The target is an XRE family transcriptional regulator from Oxalobacteraceae. The site considered here is a mostly helical surface with adjoining loops, where charged side chains sit among small and hydrophobic ones.

Target sequence: MSFLKDLTASPSYNPNRVLDAIIAKLDLKNDAALSRALEVAPPVISKIRHNTLPIGATILIRMHEISDYSIRELRDLMTH

Starting binder, a nanobody (VHH): EVQLVESGGGQVETGGSLRLSCQASGSTESLYLNAWFRQRPGKEREFVATIFDDSDITTYGSSVKGRFTISRDNAKSTVYLQMNSLKPEDTAVYYCYATINKAKSWGQGTQVTVSS

In silico complex, binder last:
């Protein structure tokens, strides 16, 4: 996933949009529910939202698997 | 708290068009996500479309992509769903949805019926 390094370092990177889009599409209750769906510890979601942990390849693949958004759709949700 | 009120539902012929509106009232803030869902007879509620408050990013469910358009008028605190090329399979109760400060709000729904 070479694009993740460039994307997550970009000034246009906004991880909140992709997280909030997945929460909405799956009708999840909150970030805790999102962390369970992505199989990550809850602090991971907070770190992603605050740009202290970039979205890596493993999390991106899980986002694709649980949401049925394509990798291109997920990339687009992260760039605005 | 935010309250969502849908309008614009009704009966329309196959191939026709209809525009749904969802007006938000109460405490609103920037960076809200709005969406439409629908529940077809005998089916679970399904995702239709999403729009972000701070951009032109929209996403669609595969069954409506290319036929439906979600949009927003921030001056009116209103989100729209333009439904074109309607099919009988689009018959459903359509629900407006918003995420505001991570809190979820749902409208009560508006019925859309597409006749042959």

Numbering runs sequentially along each chain, without an antibody scheme. All structures are generated by a model, and their binding is predicted rather than measured. Each round alters the template, the best design so far.

## Round 1: K104F

Does K104F, an aromatic substitution in the binder's CDR3 loop, help?

Result: It is computed to be unfavorable, and is dropped. Neither the starting design nor this variant can be placed reliably on the target, so contacts offer no explanation.

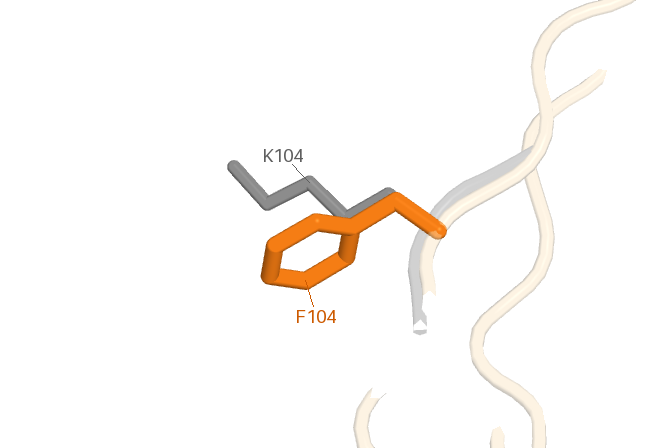
K104F, with the old binder laid onto the new pose; close-ups show old side chains in gray, new ones in orange and any nearby target residues in blue. Only one of the repeated predictions is pictured each time, with dashes for its possible hydrogen bonds; the description keeps to bonds found in a majority of the models.

## Round 2: K104M

What about K104M, which keeps a flexible chain but removes the charge?

Result: Predicted affinity falls, so K104 stays. The binding pose remains too uncertain to say why.

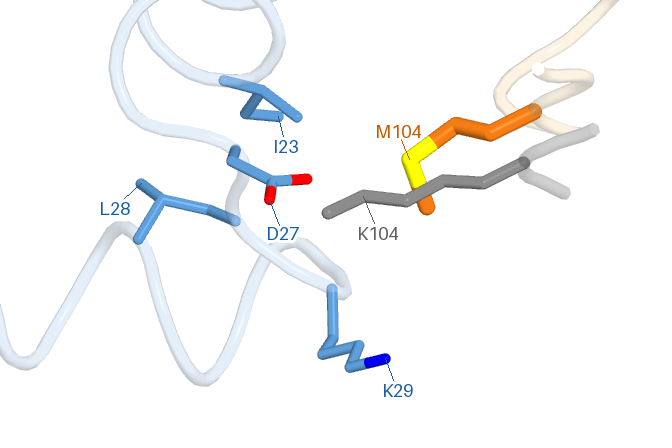
K104M with target I23, D27, L28 and K29.

## Round 3: L33R and I57F

How does L33R in CDR1 fare with I57F in CDR2?

Result: The variant is less likely to bind, by the model, and is set aside. It adds a charge and a ring, but has no dependable pose in which to examine either.

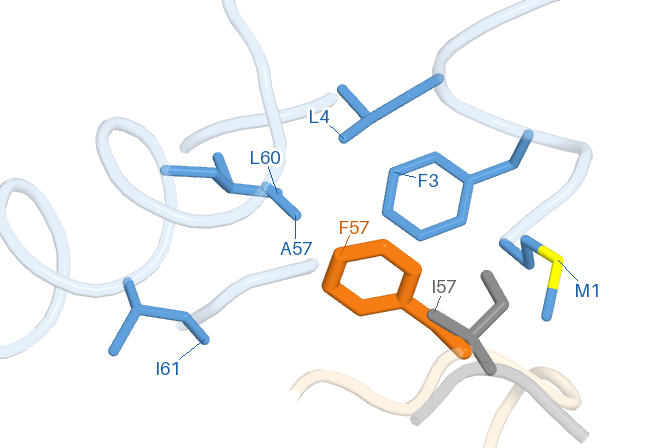
I57F near target F3, L4, L60 and I61, with the old binder laid onto the new pose.

## Round 4: D56P and K104I

What happens with D56P in CDR2 and K104I in CDR3?

Result: Predicted affinity rises, and this becomes the template. A credible pose emerges, with binder I104 grazing target L28 and K29, while P56 makes no consistent contact. Proline may stiffen CDR2, and isoleucine may suit the nearby leucine, but their contributions cannot be separated.

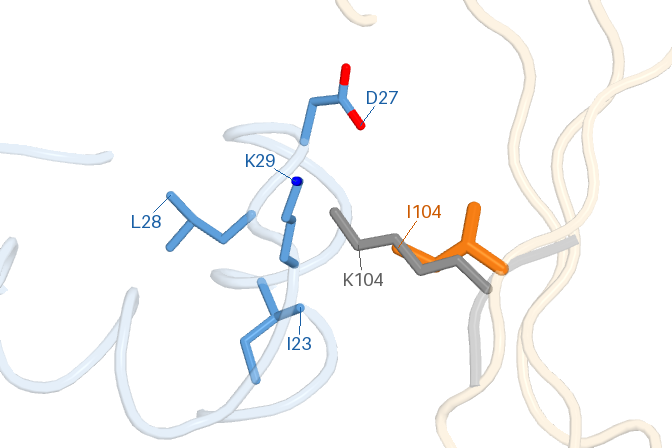
K104I with target I23, D27, L28 and K29.

## Round 5: N34L, D53S and T99A

What comes of changing all three loops, with N34L, D53S and T99A?

Result: The combination is computed to be strongly unfavorable and is discarded. None of the original residues steadily contacts the target, yet the pose becomes uncertain. Some of these polar side chains may support the binder's own shape.

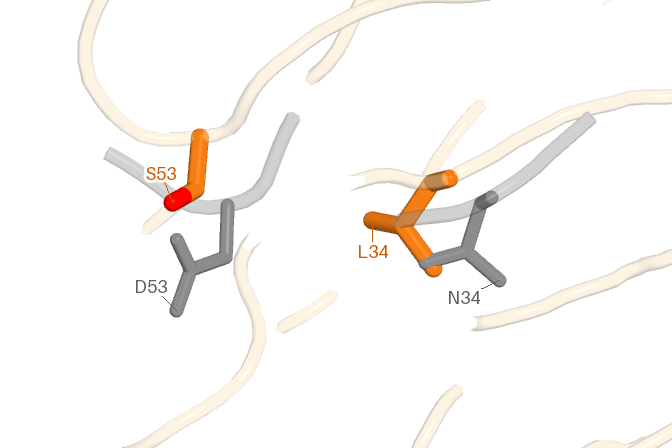
N34L and D53S on the binder.

## Round 6: T99I

Does T99I, trading a hydroxyl for more hydrocarbon, suit CDR3?

Result: Predicted affinity rises sharply, and I99 joins the template. Where threonine had no lasting contact, isoleucine lightly touches target D20 and I23. Binder S55 also comes to rest against target R17. The longer nonpolar side chain probably helps seat the binder on this helix.

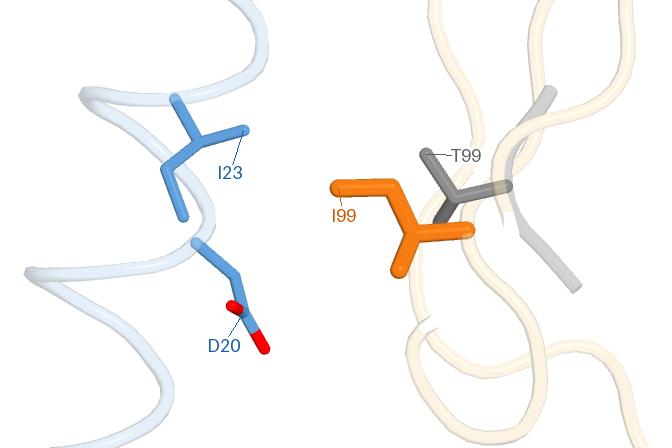
T99I with target D20 and I23.

## Round 7: L33V, F52L and I57L

How do the hydrophobic swaps L33V in CDR1, and F52L and I57L in CDR2, fare?

Result: By the model, binding is far less likely, so the template stands. Binder L33 lay against target D20 and A24, F52 against target R17, A21 and L77, and I57 against target D76, L77 and H80. No reliable pose survives the swaps, suggesting that size and shape matter as well as hydrophobicity.

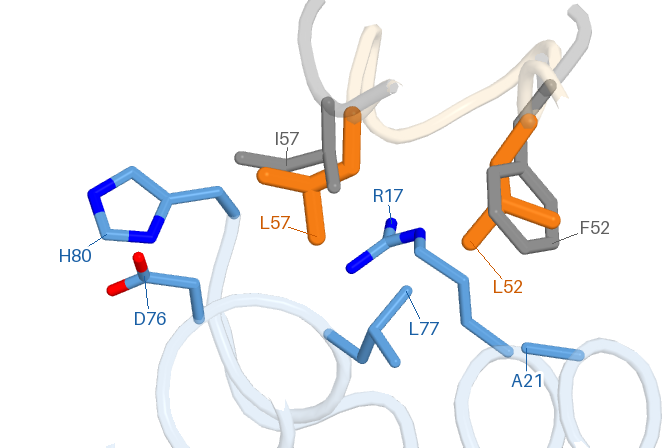
F52L and I57L laid onto the earlier pose, with target R17, A21, D76, L77 and H80.

## Round 8: F52R, S55I and I104Y

What do F52R, S55I and I104Y do together?

Result: Predicted affinity falls steeply, and none is kept. The pose is again unresolved. Putting arginine in place of the F52 ring beside target R17 could cause repulsion. However, added bulk at binder position 55, also by R17, or at 104, near target I23, L28 and K29, could contribute.

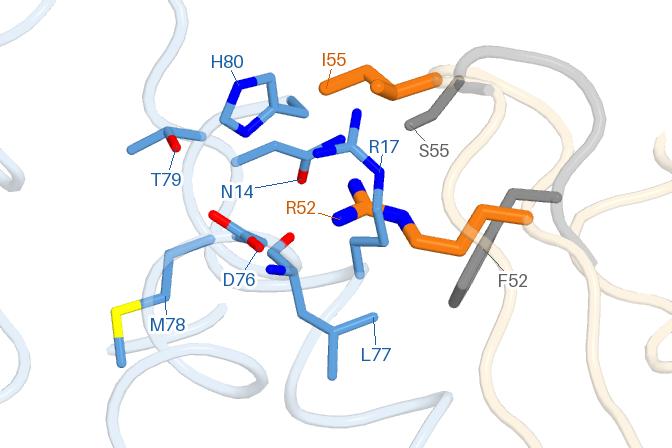
F52R and S55I laid onto the earlier pose, near target N14, R17, L77 and H80.

## Round 9: K102G

Does removing a CDR3 side chain with K102G matter?

Result: Predicted affinity is essentially unchanged, and the template keeps K102. Neither lysine nor glycine holds a contact with the target here, which fits the outcome.

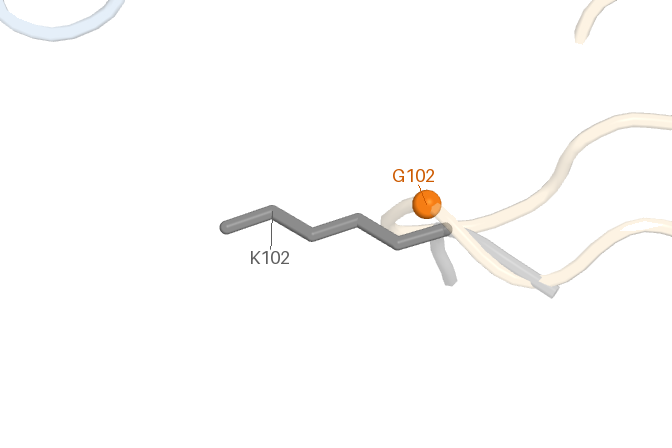
K102G on the binder.

## Round 10: S55I

What does S55I do alone?

Result: It is computed to be unfavorable, so serine stays. Isoleucine still meets target R17 and also reaches H80, but binder I57 loses its packing with that histidine, and binder T59 parts from target L77. The larger side chain may displace its neighbors.

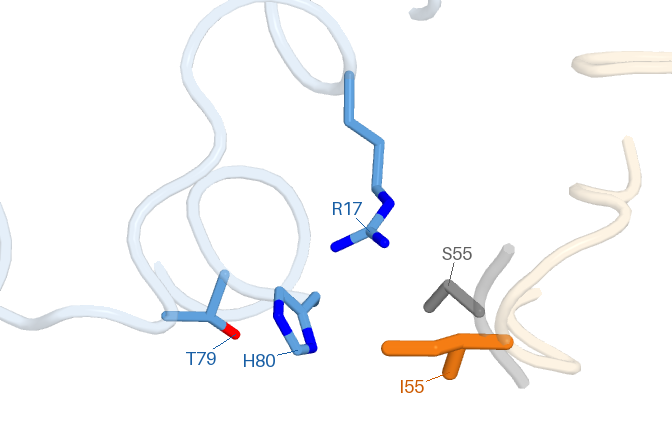
S55I with target R17, T79 and H80.

## Round 11: I57T

How does CDR2 respond to the smaller, more polar side chain of I57T?

Result: The model rates binding much less likely, and I57 is retained. Isoleucine fitted against target D76, L77 and H80, whereas threonine only brushes target R17, D76 and L77. Binder Y32 gains a hydrogen bond to target D20, but binder L33 and S55 lose their packing with target A24 and R17, respectively. Position 57 appears to need nonpolar bulk.

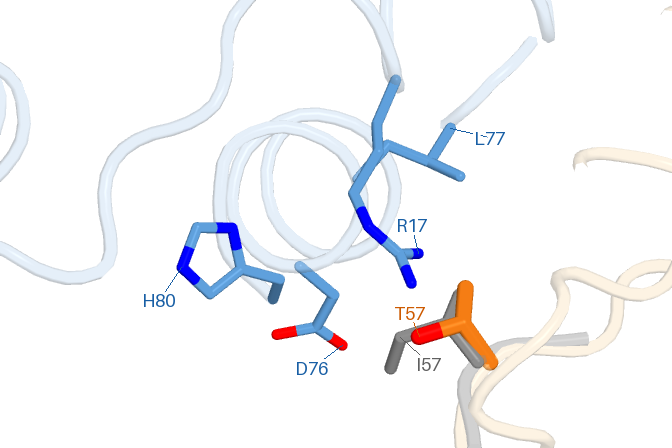
I57T with target R17, D76, L77 and H80.

## Round 12: D54E and Y97K

What follows from D54E in CDR2 and Y97K in CDR3?

Result: The pair is computed to be highly unfavorable and is dropped. Binder D54 had a salt bridge with target R17 and a hydrogen bond to target N14; the longer E54 makes only a backbone hydrogen bond to R17. Binder Y97 covered target A24, while K97 hydrogen-bonds to that residue's backbone and forms a salt bridge with target D27.

Elsewhere, binder Y32 and F37 gain contacts with target D20 and K25, respectively, and S55 leaves R17. The new contacts apparently cannot make up for the lost ones.

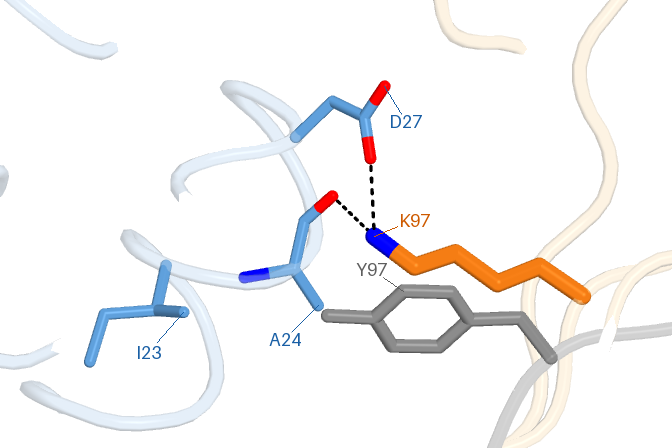
Y97K with target I23, A24 and D27.

## Round 13: I100K

What does adding a charge to CDR3 with I100K do?

Result: The variant is more likely to bind, by the model, and becomes the template. Neither side chain consistently touches the target, so direct contacts do not explain the gain. Lysine may simply suit an exposed position better.

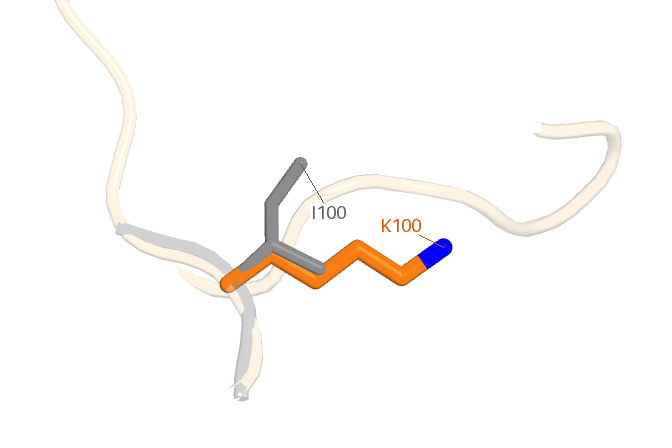
I100K on the binder.

## Round 14: P56L and K102E

How does P56L fare alongside the charge reversal K102E?

Result: Predicted affinity falls a long way, and both are rejected. In this template, binder K102 forms a salt bridge with target D31, though close to the positive target R49. E102 engages neither, and L56 loses proline's faint contact with target H80. Binder S55 also loses its packing with target R17 and its hydrogen bond to the H80 backbone. The broken charge pair, a looser CDR2 or both could be responsible.

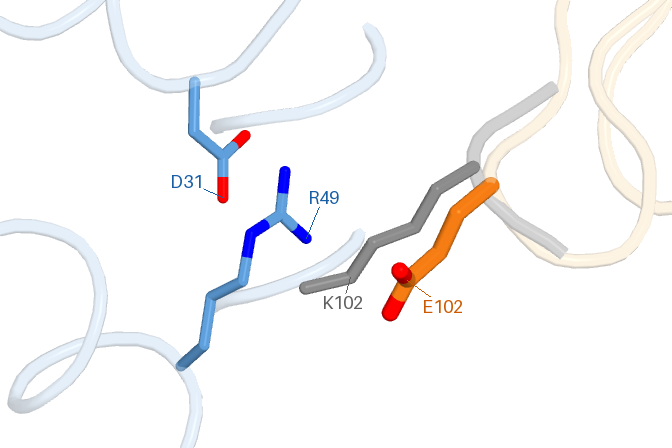
K102E with target D31 and R49.

## Round 15: I99A

What happens when I99A shortens this CDR3 side chain?

Result: It is computed to be very unfavorable, so I99 stays. Alanine no longer reaches target D20 and I23, and binder S55 loses its hold on target R17 and H80, although binder L33 picks up target A21. As in round 6, a light contact seems to steady the wider interface.

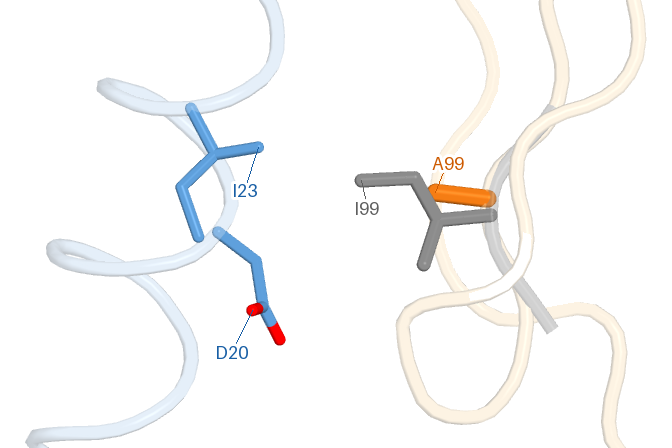
I99A with target D20 and I23.

## Round 16: L31G, S55I and K102G

What does L31G in CDR1 do with S55I and K102G?

Result: Predicted affinity rises, and all three are carried forward. Binder position 31 has no steady contact before or after. I55 rests against target R17 and H80, giving up serine's hydrogen bond. G102 trades the salt bridge with target D31 for a backbone hydrogen bond to target D20, and removes the like charge near target R49.

Binder L33 shifts from target D20 to A21, binder F37 meets target A24 and D27, and binder Y32 lets go of target R17 and D20. On an earlier template, S55I alone was computed to be unfavorable and K102G neutral, so the gain may come from L31G, the combination or the changed background.

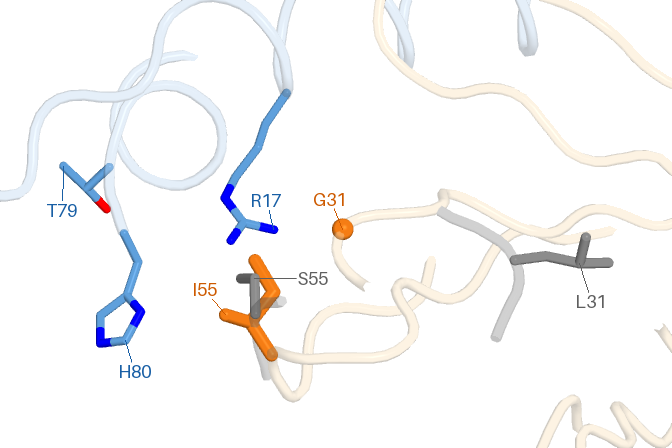
S55I and L31G, with target R17, T79 and H80.

## The best design

The best design carries L31G, S55I, D56P, T99I, I100K, K102G and K104I. By the model, it is far more likely to bind than the start, and its interface is predicted with confidence.

Final sequence: EVQLVESGGGQVETGGSLRLSCQASGSTESGYLNAWFRQRPGKEREFVATIFDDIPITTYGSSVKGRFTISRDNAKSTVYLQMNSLKPEDTAVYYCYAIKNGAISWGQGTQVTVSS

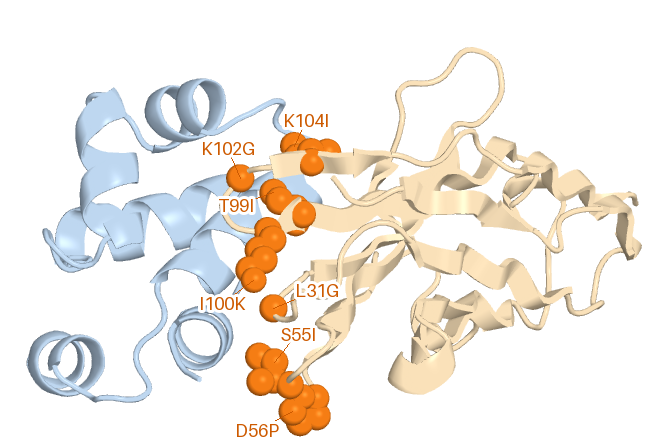
The final complex, with the target pale blue, the binder pale orange and changed side chains as orange spheres.

## What this target wants

Around target R17, L77 and H80, the predictions favor a CDR2 with substantial nonpolar side chains (F52 and I57) and a short acid (D54) paired with the arginine. Along the target helix bearing D20 and I23, they favor isoleucine at binder position 99, with backbone hydrogen bonds from N101 and G102 to D20. Single substitutions support I57 and I99, while the case for F52 and D54 rests on combined changes.

Binder L33 and Y97 cover the small target residues A21 and A24. The framework joins in too: its aromatic F37 lies against target A24 and D27, F47 meets target K25, and R45 pairs with D27. Binder T59 adds packing with target Y69.

The predictions argue against shrinking binder positions 57 or 99, and against trading established packing for new charged contacts. They favor I55 only in the company of other changes, so a substitution is best judged in the template that will carry it.